# Fitting a minibinder to a DinB superfamily protein

The chemical problem at this site is its mixed character. The target, a DinB superfamily protein from Bacillaceae, presents aromatic rings, a cluster of histidines and charges of both signs, so a binder has to cover greasy surface without stranding polar groups away from water.

Target sequence: MTKEEIRQAHLGYLNWIDSLSKLNEEKANTPYKTGKWSPNEIIMHLAEWDRFTLVQRIPSMREGEKLEAFPNFEAFNAKAATLAHEQTFKETLSYAKQQRQKIMEQLEAITEVEWDKVFYIGDHKETIRNYFTSFVEHDYHHRVQISTE

Starting 85-residue minibinder: MRELLERLLELVDVAALDPKIGFRLSREILEEMRAAGVSEETVRYVKEALDEFNDRGHQPPDSGESLTVEEAYEEAKRAIREALQ

Predicted complex (target, then binder):
């Protein structure tokens, strides 16, 4: 995806977050399907990975650098679900929007040339462009899970 | 086929490090399997395993799902090994 296409996708994410305010707190805390997360848990999961990306990933996405901080995937997601239960869905939406806006500010500050410089996840070659193209794909995966009826 | 297998298993390992890239890496795995002549039926089976792996950490414990995160990870790898045998 181009830098502009990725920016537009993140704006679409923010608009989607705004649209979820129509879910009442009871529906937002009901799993979207038996055995799955609730909308509140899904949004907090997205917001916490956004926070981790902002703090731990973006600063290390420099030419030749190797990402080193890898949380335990299951424990990280379980903690995000717990944090969702400690606040209202409206608070979770506000937090998620704030984290994504911070990511968008950071990406805007990164020059077009730097978007294709190689860094590493483990031994795998990666770029900011490829990473945030995948980021948009991950968002869409969860957006379809919160299909409002 | 051995070199392809090792590379594809490495991509699963990388996907386990960061959920933001897991769906892209899964698509790459499936595309390489197709390019190697793997049948669409087999590719579909592996896709289901990779999809389950990519989404496994998004469920409450004891949800009625058949696999844990670790089991889904190992199942995805097993499915790829069988597809390339």
């Amino acid at each position: 995806m181009t830098k502009e296409e990725i920016r537009q996708a993140h704006l679409g994410y923010l608009n989607w977050i705004d649209s979820l305010s129509k879910l009442n707190e009871e529906k937002a805390n009901t799993p979207y399907k038996t055995g799955k997360w609730s909308p509140n848990e899904i949004i907090m999961h997205l917001a916490e990975w956004d926070r981790f990306t902002l703090v731990q990933r973006i600063p290390s996405m420099r030419e030749g650098e190797k990402l080193e901080a890898f949380p335990n995937f299951e424990a990280f997601n379980a903690k995000a679900a717990t944090l969702a239960h400690e606040q209202t869905f409206k608070e979770t939406l506000s937090y998620a929007k704030q984290q994504r806006q911070k990511i968008m500010e950071q990406l805007e500050a990164i020059t077009e040339v730097e978007w294709d410089k190689v860094f590493y996840i483990g031994d795998h070659k990666e770029t900011i462009r490829n990473y945030f193209t995948s980021f948009v794909e991950h968002d869409y995966h969860h957006r379809v899970q919160i299909s409002t009826e | 086929m051995r070199e392809l297998l090792e590379r594809l298993l490495e991509l699963v390992d990388v996907a386990a490090l960061d959920p933001k890239i897991g769906f892209r890496l899964s698509r790459e795995i499936l595309e390489e399997m197709r390019a190697a002549g793997v049948s669409e039926e087999t590719v579909r089976y592996v896709k289901e395993a990779l999809d389950e792996f990519n989404d496994r950490g998004h469920q409450p414990p004891d949800s009625g799902e058949s696999l844990t995160v670790e089991e889904a990870y190992e199942e995805a790898k097993r499915a790829i090994r069988e597809a390339l045998q």

Every structure and binding verdict here comes from computation, not experiment.

In the starting model, binder V14 and L17 on helix 1 lie against target I121, and D18 in the following loop pairs with target R57. Helix 2 lays P19, K20, I21, F23, R24 and R27 across the target's aromatics, histidines and glutamates. Around the end of helix 3, binder H58 and P60 meet target W37.

## Design 1: F23Y/H58Q

The F23Y/H58Q variant, set against the starting design, is predicted to bind about equally well. The new tyrosine hydrogen-bonds to target H141 but gives up phenylalanine's contact with E137. Binder Q58 keeps target W37 and loses H45 and H142. These changes may cancel or may each be minor. Neither mutation is kept.

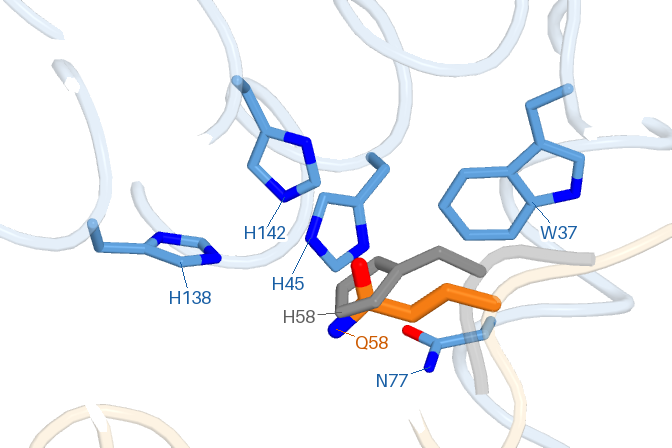
Binder H58Q near target W37, H45 and H142, with the old side chain gray, the new one orange and target residues blue. Each close-up shows one of several predicted models, with close polar atoms joined by dashes; the description keeps to bonds found in a majority of the models.

## Design 2: E10D/R24K

Predicted binding after E10D/R24K is on par with the start. Shortening binder E10 withdraws a negative charge from beside target D123. Lysine at 24 keeps the salt bridge to target E126 but loses arginine's hydrogen bond to S134 and contact with N130. Less repulsion may offset the thinner network, and the starting design stays.

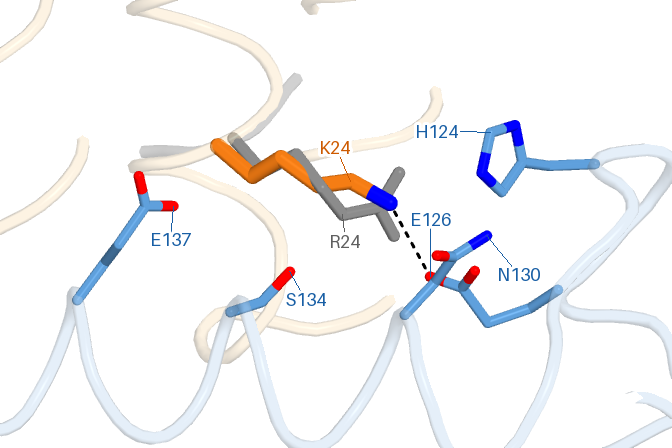
Binder R24K with target E126, N130 and S134.

## Design 3: K20M/F23H

Bottom line on K20M/F23H: predicted binding is essentially unaffected. Methionine sits among the same target rings as lysine (W49, Y131, F135 and H138). It forfeits the salt bridge to target D50 and hydrogen bond to H138, but also removes a positive charge near R100, plausibly an even trade. Binder H23 still meets target H138 and H141. Neither mutation carries forward.

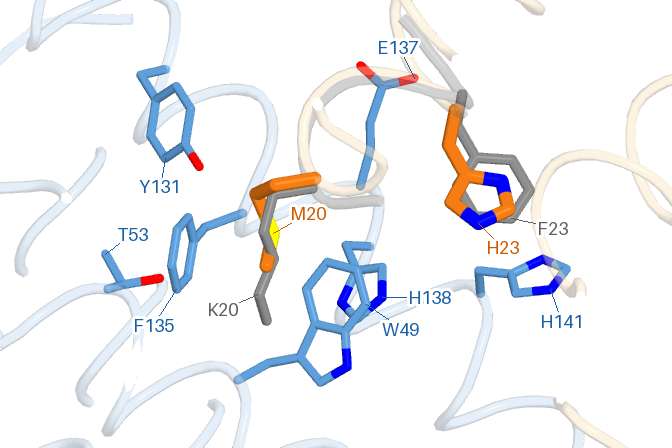
Binder K20M/F23H among target W49, Y131, F135, H138 and H141.

## Design 4: D18K/F23M

The D18K/F23M variant is predicted to be a far weaker binder than the start and is dropped. It cannot be placed reliably on the target, so its contacts are unknown. Binder D18 normally pairs with target R57 and hydrogen-bonds to Y131, making charge reversal a reasonable suspect, although losing the binder's F23 ring could contribute.

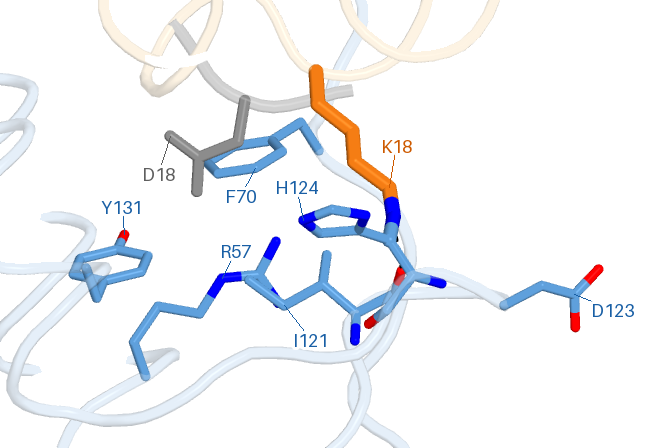
Binder D18K with target R57, I121 and Y131.

## Design 5: L25H/R27Y

Modelled binding after L25H/R27Y is worse than that of the start, which stays in place. Originally, binder L25 just grazes target H124, and binder R27 forms a salt bridge with target E137. Tyrosine cannot supply that charge, but the variant's placement is too uncertain for contacts to explain the decline.

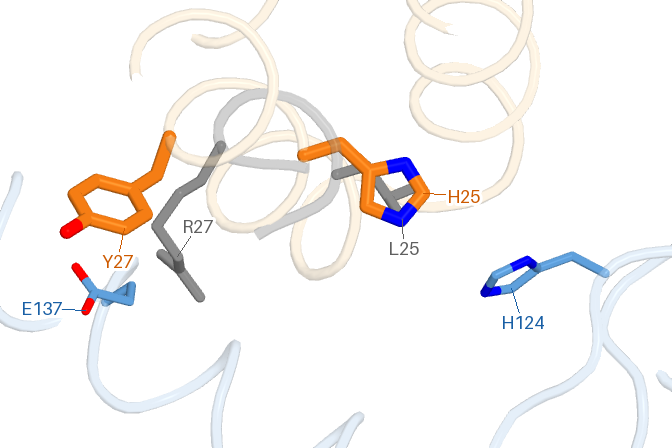
Binder L25H/R27Y with target H124 and E137.

## Design 6: P19L

The verdict on P19L: computed binding is about unchanged. At the start of binder helix 2, proline touches target W49 and F73. Leucine touches target F70 and F73 instead, while binder L17 loses its own F70 contact. This looks like hydrophobic contact being redistributed with no net gain, and proline stays.

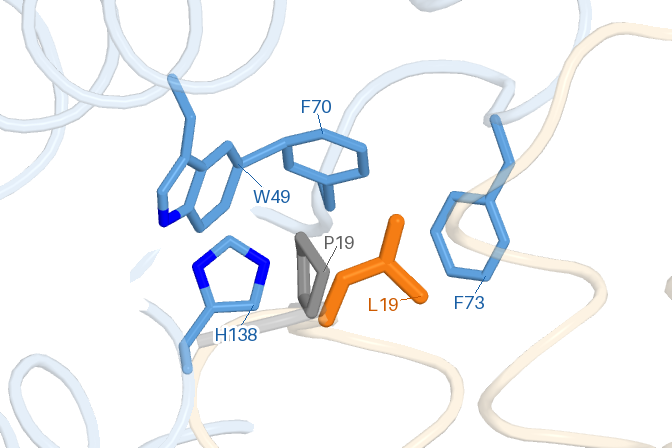
Binder P19L beside target W49, F70 and F73.

## Design 7: K20M/P60W

Set against the start, K20M/P60W is an equivalent binder in the prediction. Methionine again fills the target's aromatic pocket. In the binder loop, tryptophan trades proline's contacts with target K36 and W37 for E41, A81 and H85, and binder G57 loses its backbone hydrogen bond to target N77. Reaching new surface brings no evident net benefit, and both mutations are left behind.

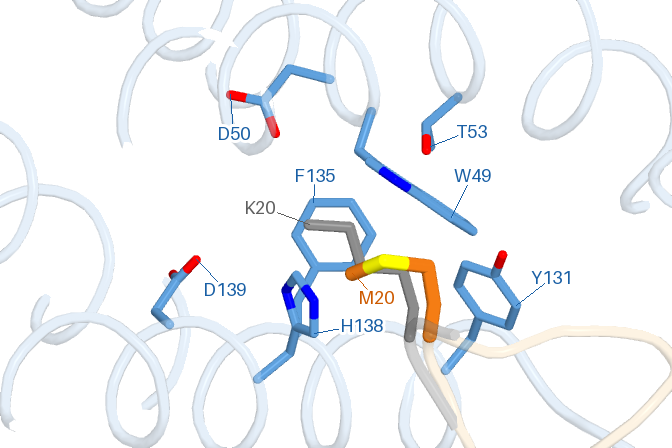
Binder K20M with target W49, D50, Y131, F135 and H138.

## Design 8: K20Q/G57V

Predicted binding after K20Q/G57V is better than that of the start. Glutamine keeps lysine's aromatic neighbours and its hydrogen bond to target H138, which methionine lacks, while shedding both the D50 salt bridge and the repulsion from R100. Binder V57 adds contact with target F73 and retains the backbone bond to N77. Binder L17 also gains a backbone-to-backbone hydrogen bond with target F70.

A neutral polar group in the pocket and extra hydrophobic cover could both help, but their effects are not separated. This becomes the best design so far.

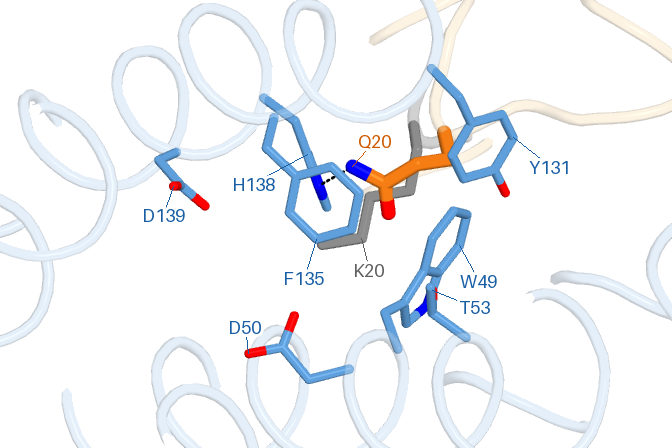
Binder K20Q with target W49, D50, Y131, F135 and H138.

## Design 9: V14L/L17H

Bottom line on V14L/L17H: poorer predicted binding than the best design so far. Binder L14 meets target I121 and H124 just as valine does. Binder H17 keeps the backbone bond to target F70 but leaves I121 for A69. Taking an aliphatic partner from that isoleucine may be the cost, and the pair is discarded.

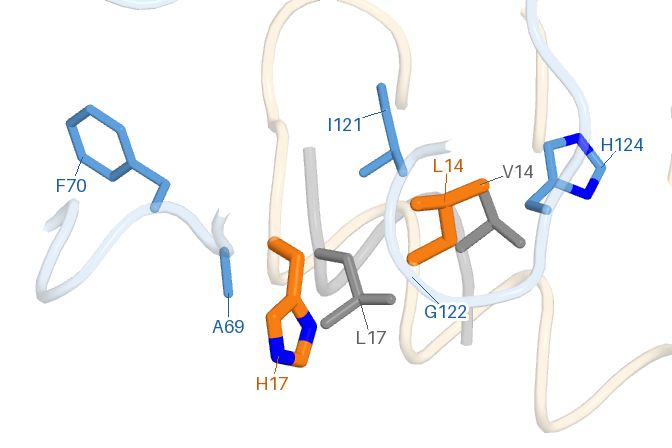
Binder V14L/L17H near target A69, F70, I121 and H124.

## Design 10: F23K/P60G

The F23K/P60G variant is modelled as a weaker binder than the best design so far. Phenylalanine lies across target E137, H138 and H141, whereas lysine offers only a hydrogen bond to H141. Glycine loses proline's contact with target K36 and hardly reaches W37, and binder R24 loses contacts with target N130 and S134. Both mutations strip away close packing, which probably explains the result. Neither is kept.

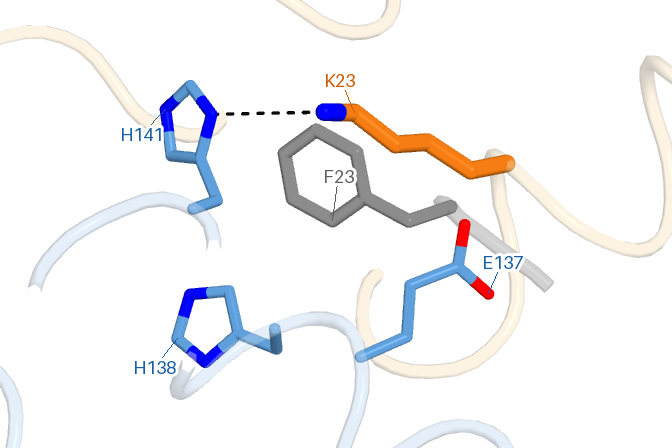
Binder F23K facing target E137, H138 and H141.

## Design 11: V14Y/D55E

Computed binding after V14Y/D55E is worse than that of the best design so far, so neither is retained. Tyrosine at 14 keeps target H124 but swaps I121 for D123. Where binder D55 only brushes target H141, the longer glutamate hydrogen-bonds to Y32 and pairs with K36. However, binder P60 and D62 lose their own contacts with that lysine, so the new salt bridge may simply replace existing interactions.

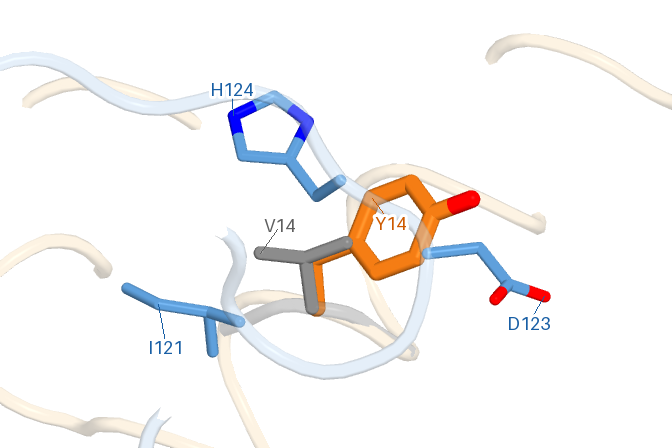
Binder V14Y with target I121, D123 and H124.

## Design 12: D18L

The verdict on D18L: far poorer predicted binding. Leucine is close to aspartate in shape and still touches target I121 and Y131, but it cannot form the salt bridge to R57 or hydrogen bond to Y131. The neighbouring backbone bond from binder L17 to target F70 goes too. As a single mutation, this is good evidence that the carboxylate matters, perhaps by positioning the whole loop. Aspartate stays.

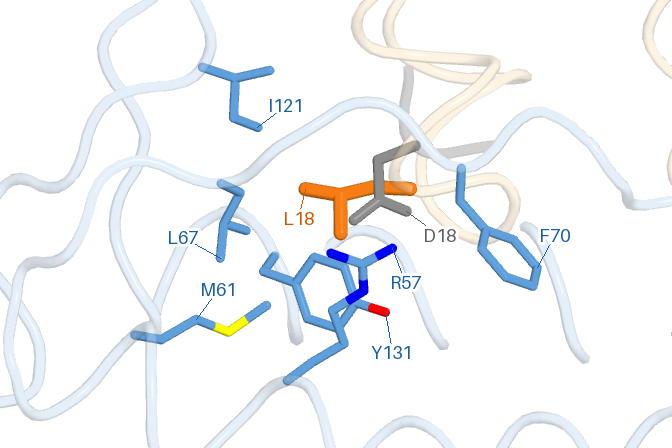
Binder D18L with target R57, F70, I121 and Y131.

## Design 13: R24K/Q59Y

Set against the best design so far, R24K/Q59Y is predicted to bind more weakly and is dropped. Lysine again holds target E126 but loses arginine's hydrogen bonds to N130 and S134. In the binder loop, tyrosine replaces glutamine's bonds to target Y32 and K36 with bonds to H142 and Q145, and it rests against W37. R24K is tolerated alongside E10D in design 2, so the tyrosine could share the blame despite its attractive contacts.

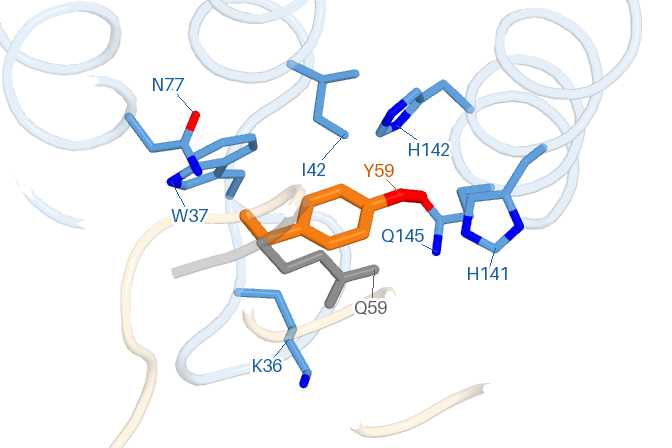
Binder Q59Y near target K36, W37, H142 and Q145.

## Design 14: D18N/F23Y

Predicted binding after D18N/F23Y is far worse than that of the best design so far. Asparagine hydrogen-bonds to target R57 and Y131 but has no charge for a salt bridge, and binder L17 again loses its bond to target F70. Binder Y23 touches only target H141. Since F23Y is tolerated in design 1 and D18L alone is very costly, the missing charge is the likelier cause. Neither mutation is kept.

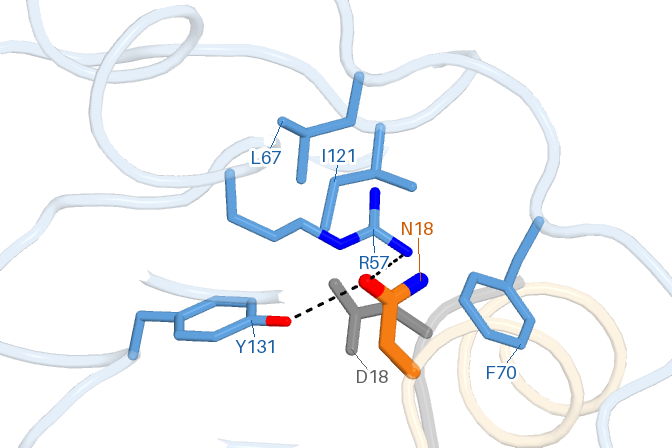
Binder D18N with target R57, F70 and Y131.

## Design 15: V14I/L25Y

Bottom line on V14I/L25Y: poorer modelled binding, and the pair is set aside. Tyrosine at 25 turns a glancing contact with target H124 into close packing and a hydrogen bond, but isoleucine at 14 loses target I121. As in designs 9 and 11, a decline accompanies reduced contact between binder helix 1 and that residue, although none of these pairs isolates the effect.

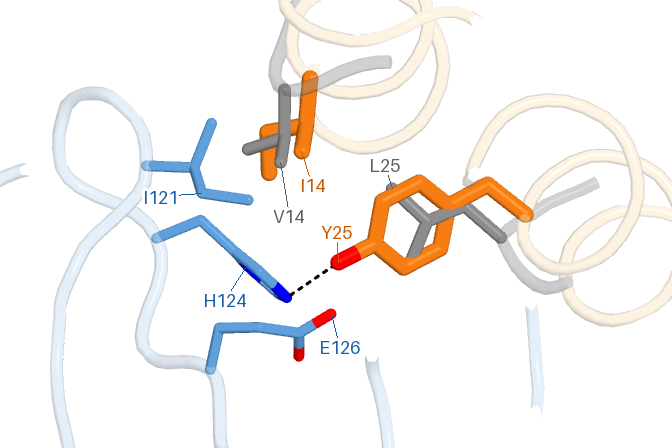
Binder V14I/L25Y with target I121, H124 and E126.

## Design 16: D18V/I21W

The D18V/I21W variant is computed to be a far weaker binder than the best design so far. Valine touches target F70 but abandons R57 and Y131. Tryptophan keeps isoleucine's contacts with target Y131 and S134 and spreads onto F70, I121 and E126, and the binder shifts on the target. The added surface apparently cannot replace the carboxylate, and its bulk may itself be disruptive. Both are discarded.

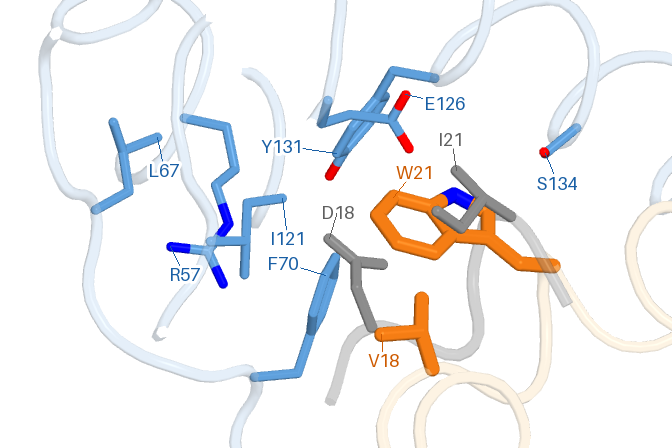
Binder D18V/I21W among target R57, F70, I121, Y131 and S134.

## Design 17: Q59S

Predicted binding after Q59S is better than that of the best design so far. Serine gives up glutamine's hydrogen bonds to target Y32 and K36 and only skims K36 and W37, while binder D55 gains a salt bridge to that lysine. A small side chain may leave room for this pairing, which is not gained with bulky tyrosine at 59. Q59S carries forward with K20Q/G57V.

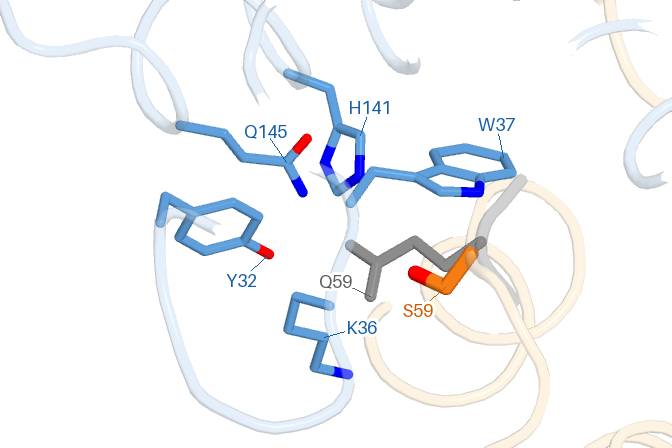
Binder Q59S beside target Y32, K36 and W37.

## Design 18: Q20F/F23I

The verdict on Q20F/F23I: far poorer predicted binding, so neither is adopted. Phenylalanine at 20 meets the same target rings as glutamine but loses the hydrogen bond to H138. Isoleucine at 23 loses contact with that histidine, and binder R24 loses contacts with target N130 and S134. Methionine at 20 is tolerated earlier without the hydrogen bond, so crowding in the pocket or loss of the ring at 23 seems a better explanation.

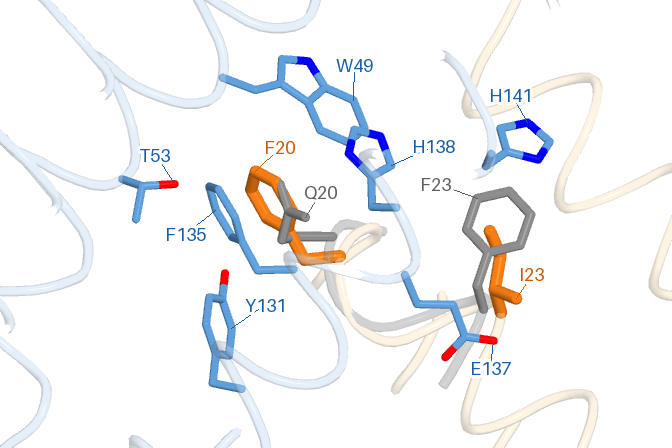
Binder Q20F/F23I among target W49, Y131, F135, H138 and H141.

## Design 19: R27G/E70W

The R27G/E70W variant, set against the best design so far, is predicted to be a stronger binder, and both mutations are kept. Glycine removes binder R27's salt bridge to target E137, which gains a backbone hydrogen bond with binder R24. Binder Q20 loses its packing against target H138, though their hydrogen bond remains. Position 70, on binder helix 4, has no lasting target contact before or after. The contacts do not explain this gain.

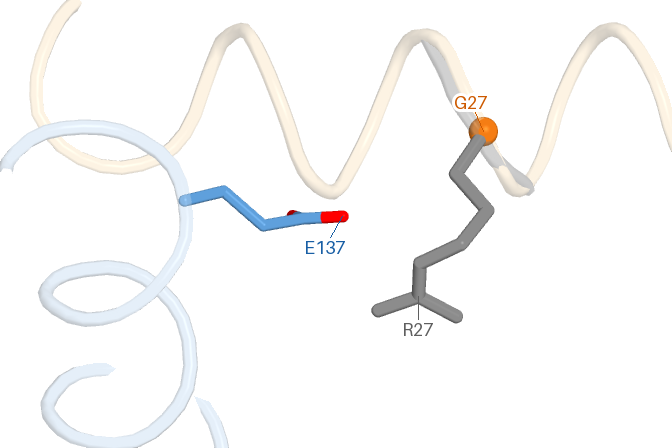
Binder R27G with target E137.

## The resulting design and the target's preferences

The best design overall is design 19, carrying K20Q/R27G/G57V/Q59S/E70W. It is predicted to bind far better than the start, with a confidently modelled interface.

Final sequence: MRELLERLLELVDVAALDPQIGFRLSGEILEEMRAAGVSEETVRYVKEALDEFNDRVHSPPDSGESLTVWEAYEEAKRAIREALQ

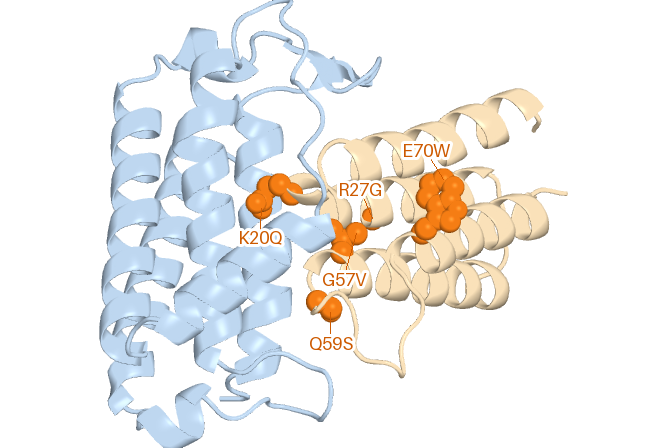
The whole final complex, with the target pale blue, the binder pale orange and side chains that differ from the start as orange spheres.

Above all, the predictions favor aspartate at binder position 18, facing target R57 and Y131. Every design that replaces it fares far worse, even with asparagine. Around it, they favor keeping the aliphatic V14 and L17 against target I121, and binder I21 against target Y131. Position 19 accepts proline or leucine beside target F73.

In the aromatic pocket, the favored design has glutamine at binder position 20, neutral yet able to hydrogen-bond to target H138, together with valine at 57 covering target F73. Position 23 appears to want a flat ring against the target's histidines: designs with lysine, methionine or isoleucine there all decline, though each has a second mutation. Arginine at 24 links target E126, N130 and S134 more fully than lysine does. Near target K36 and W37, the predictions favor a small serine at 59, with binder D55 and P60 retained. The salt bridge from binder position 27 is dispensable, at least alongside E70W.

The changes to avoid, on these predictions, are removing the negative charge at binder position 18, pulling helix 1 away from target I121, and combining a bulky ring at 20 with loss of the ring at 23.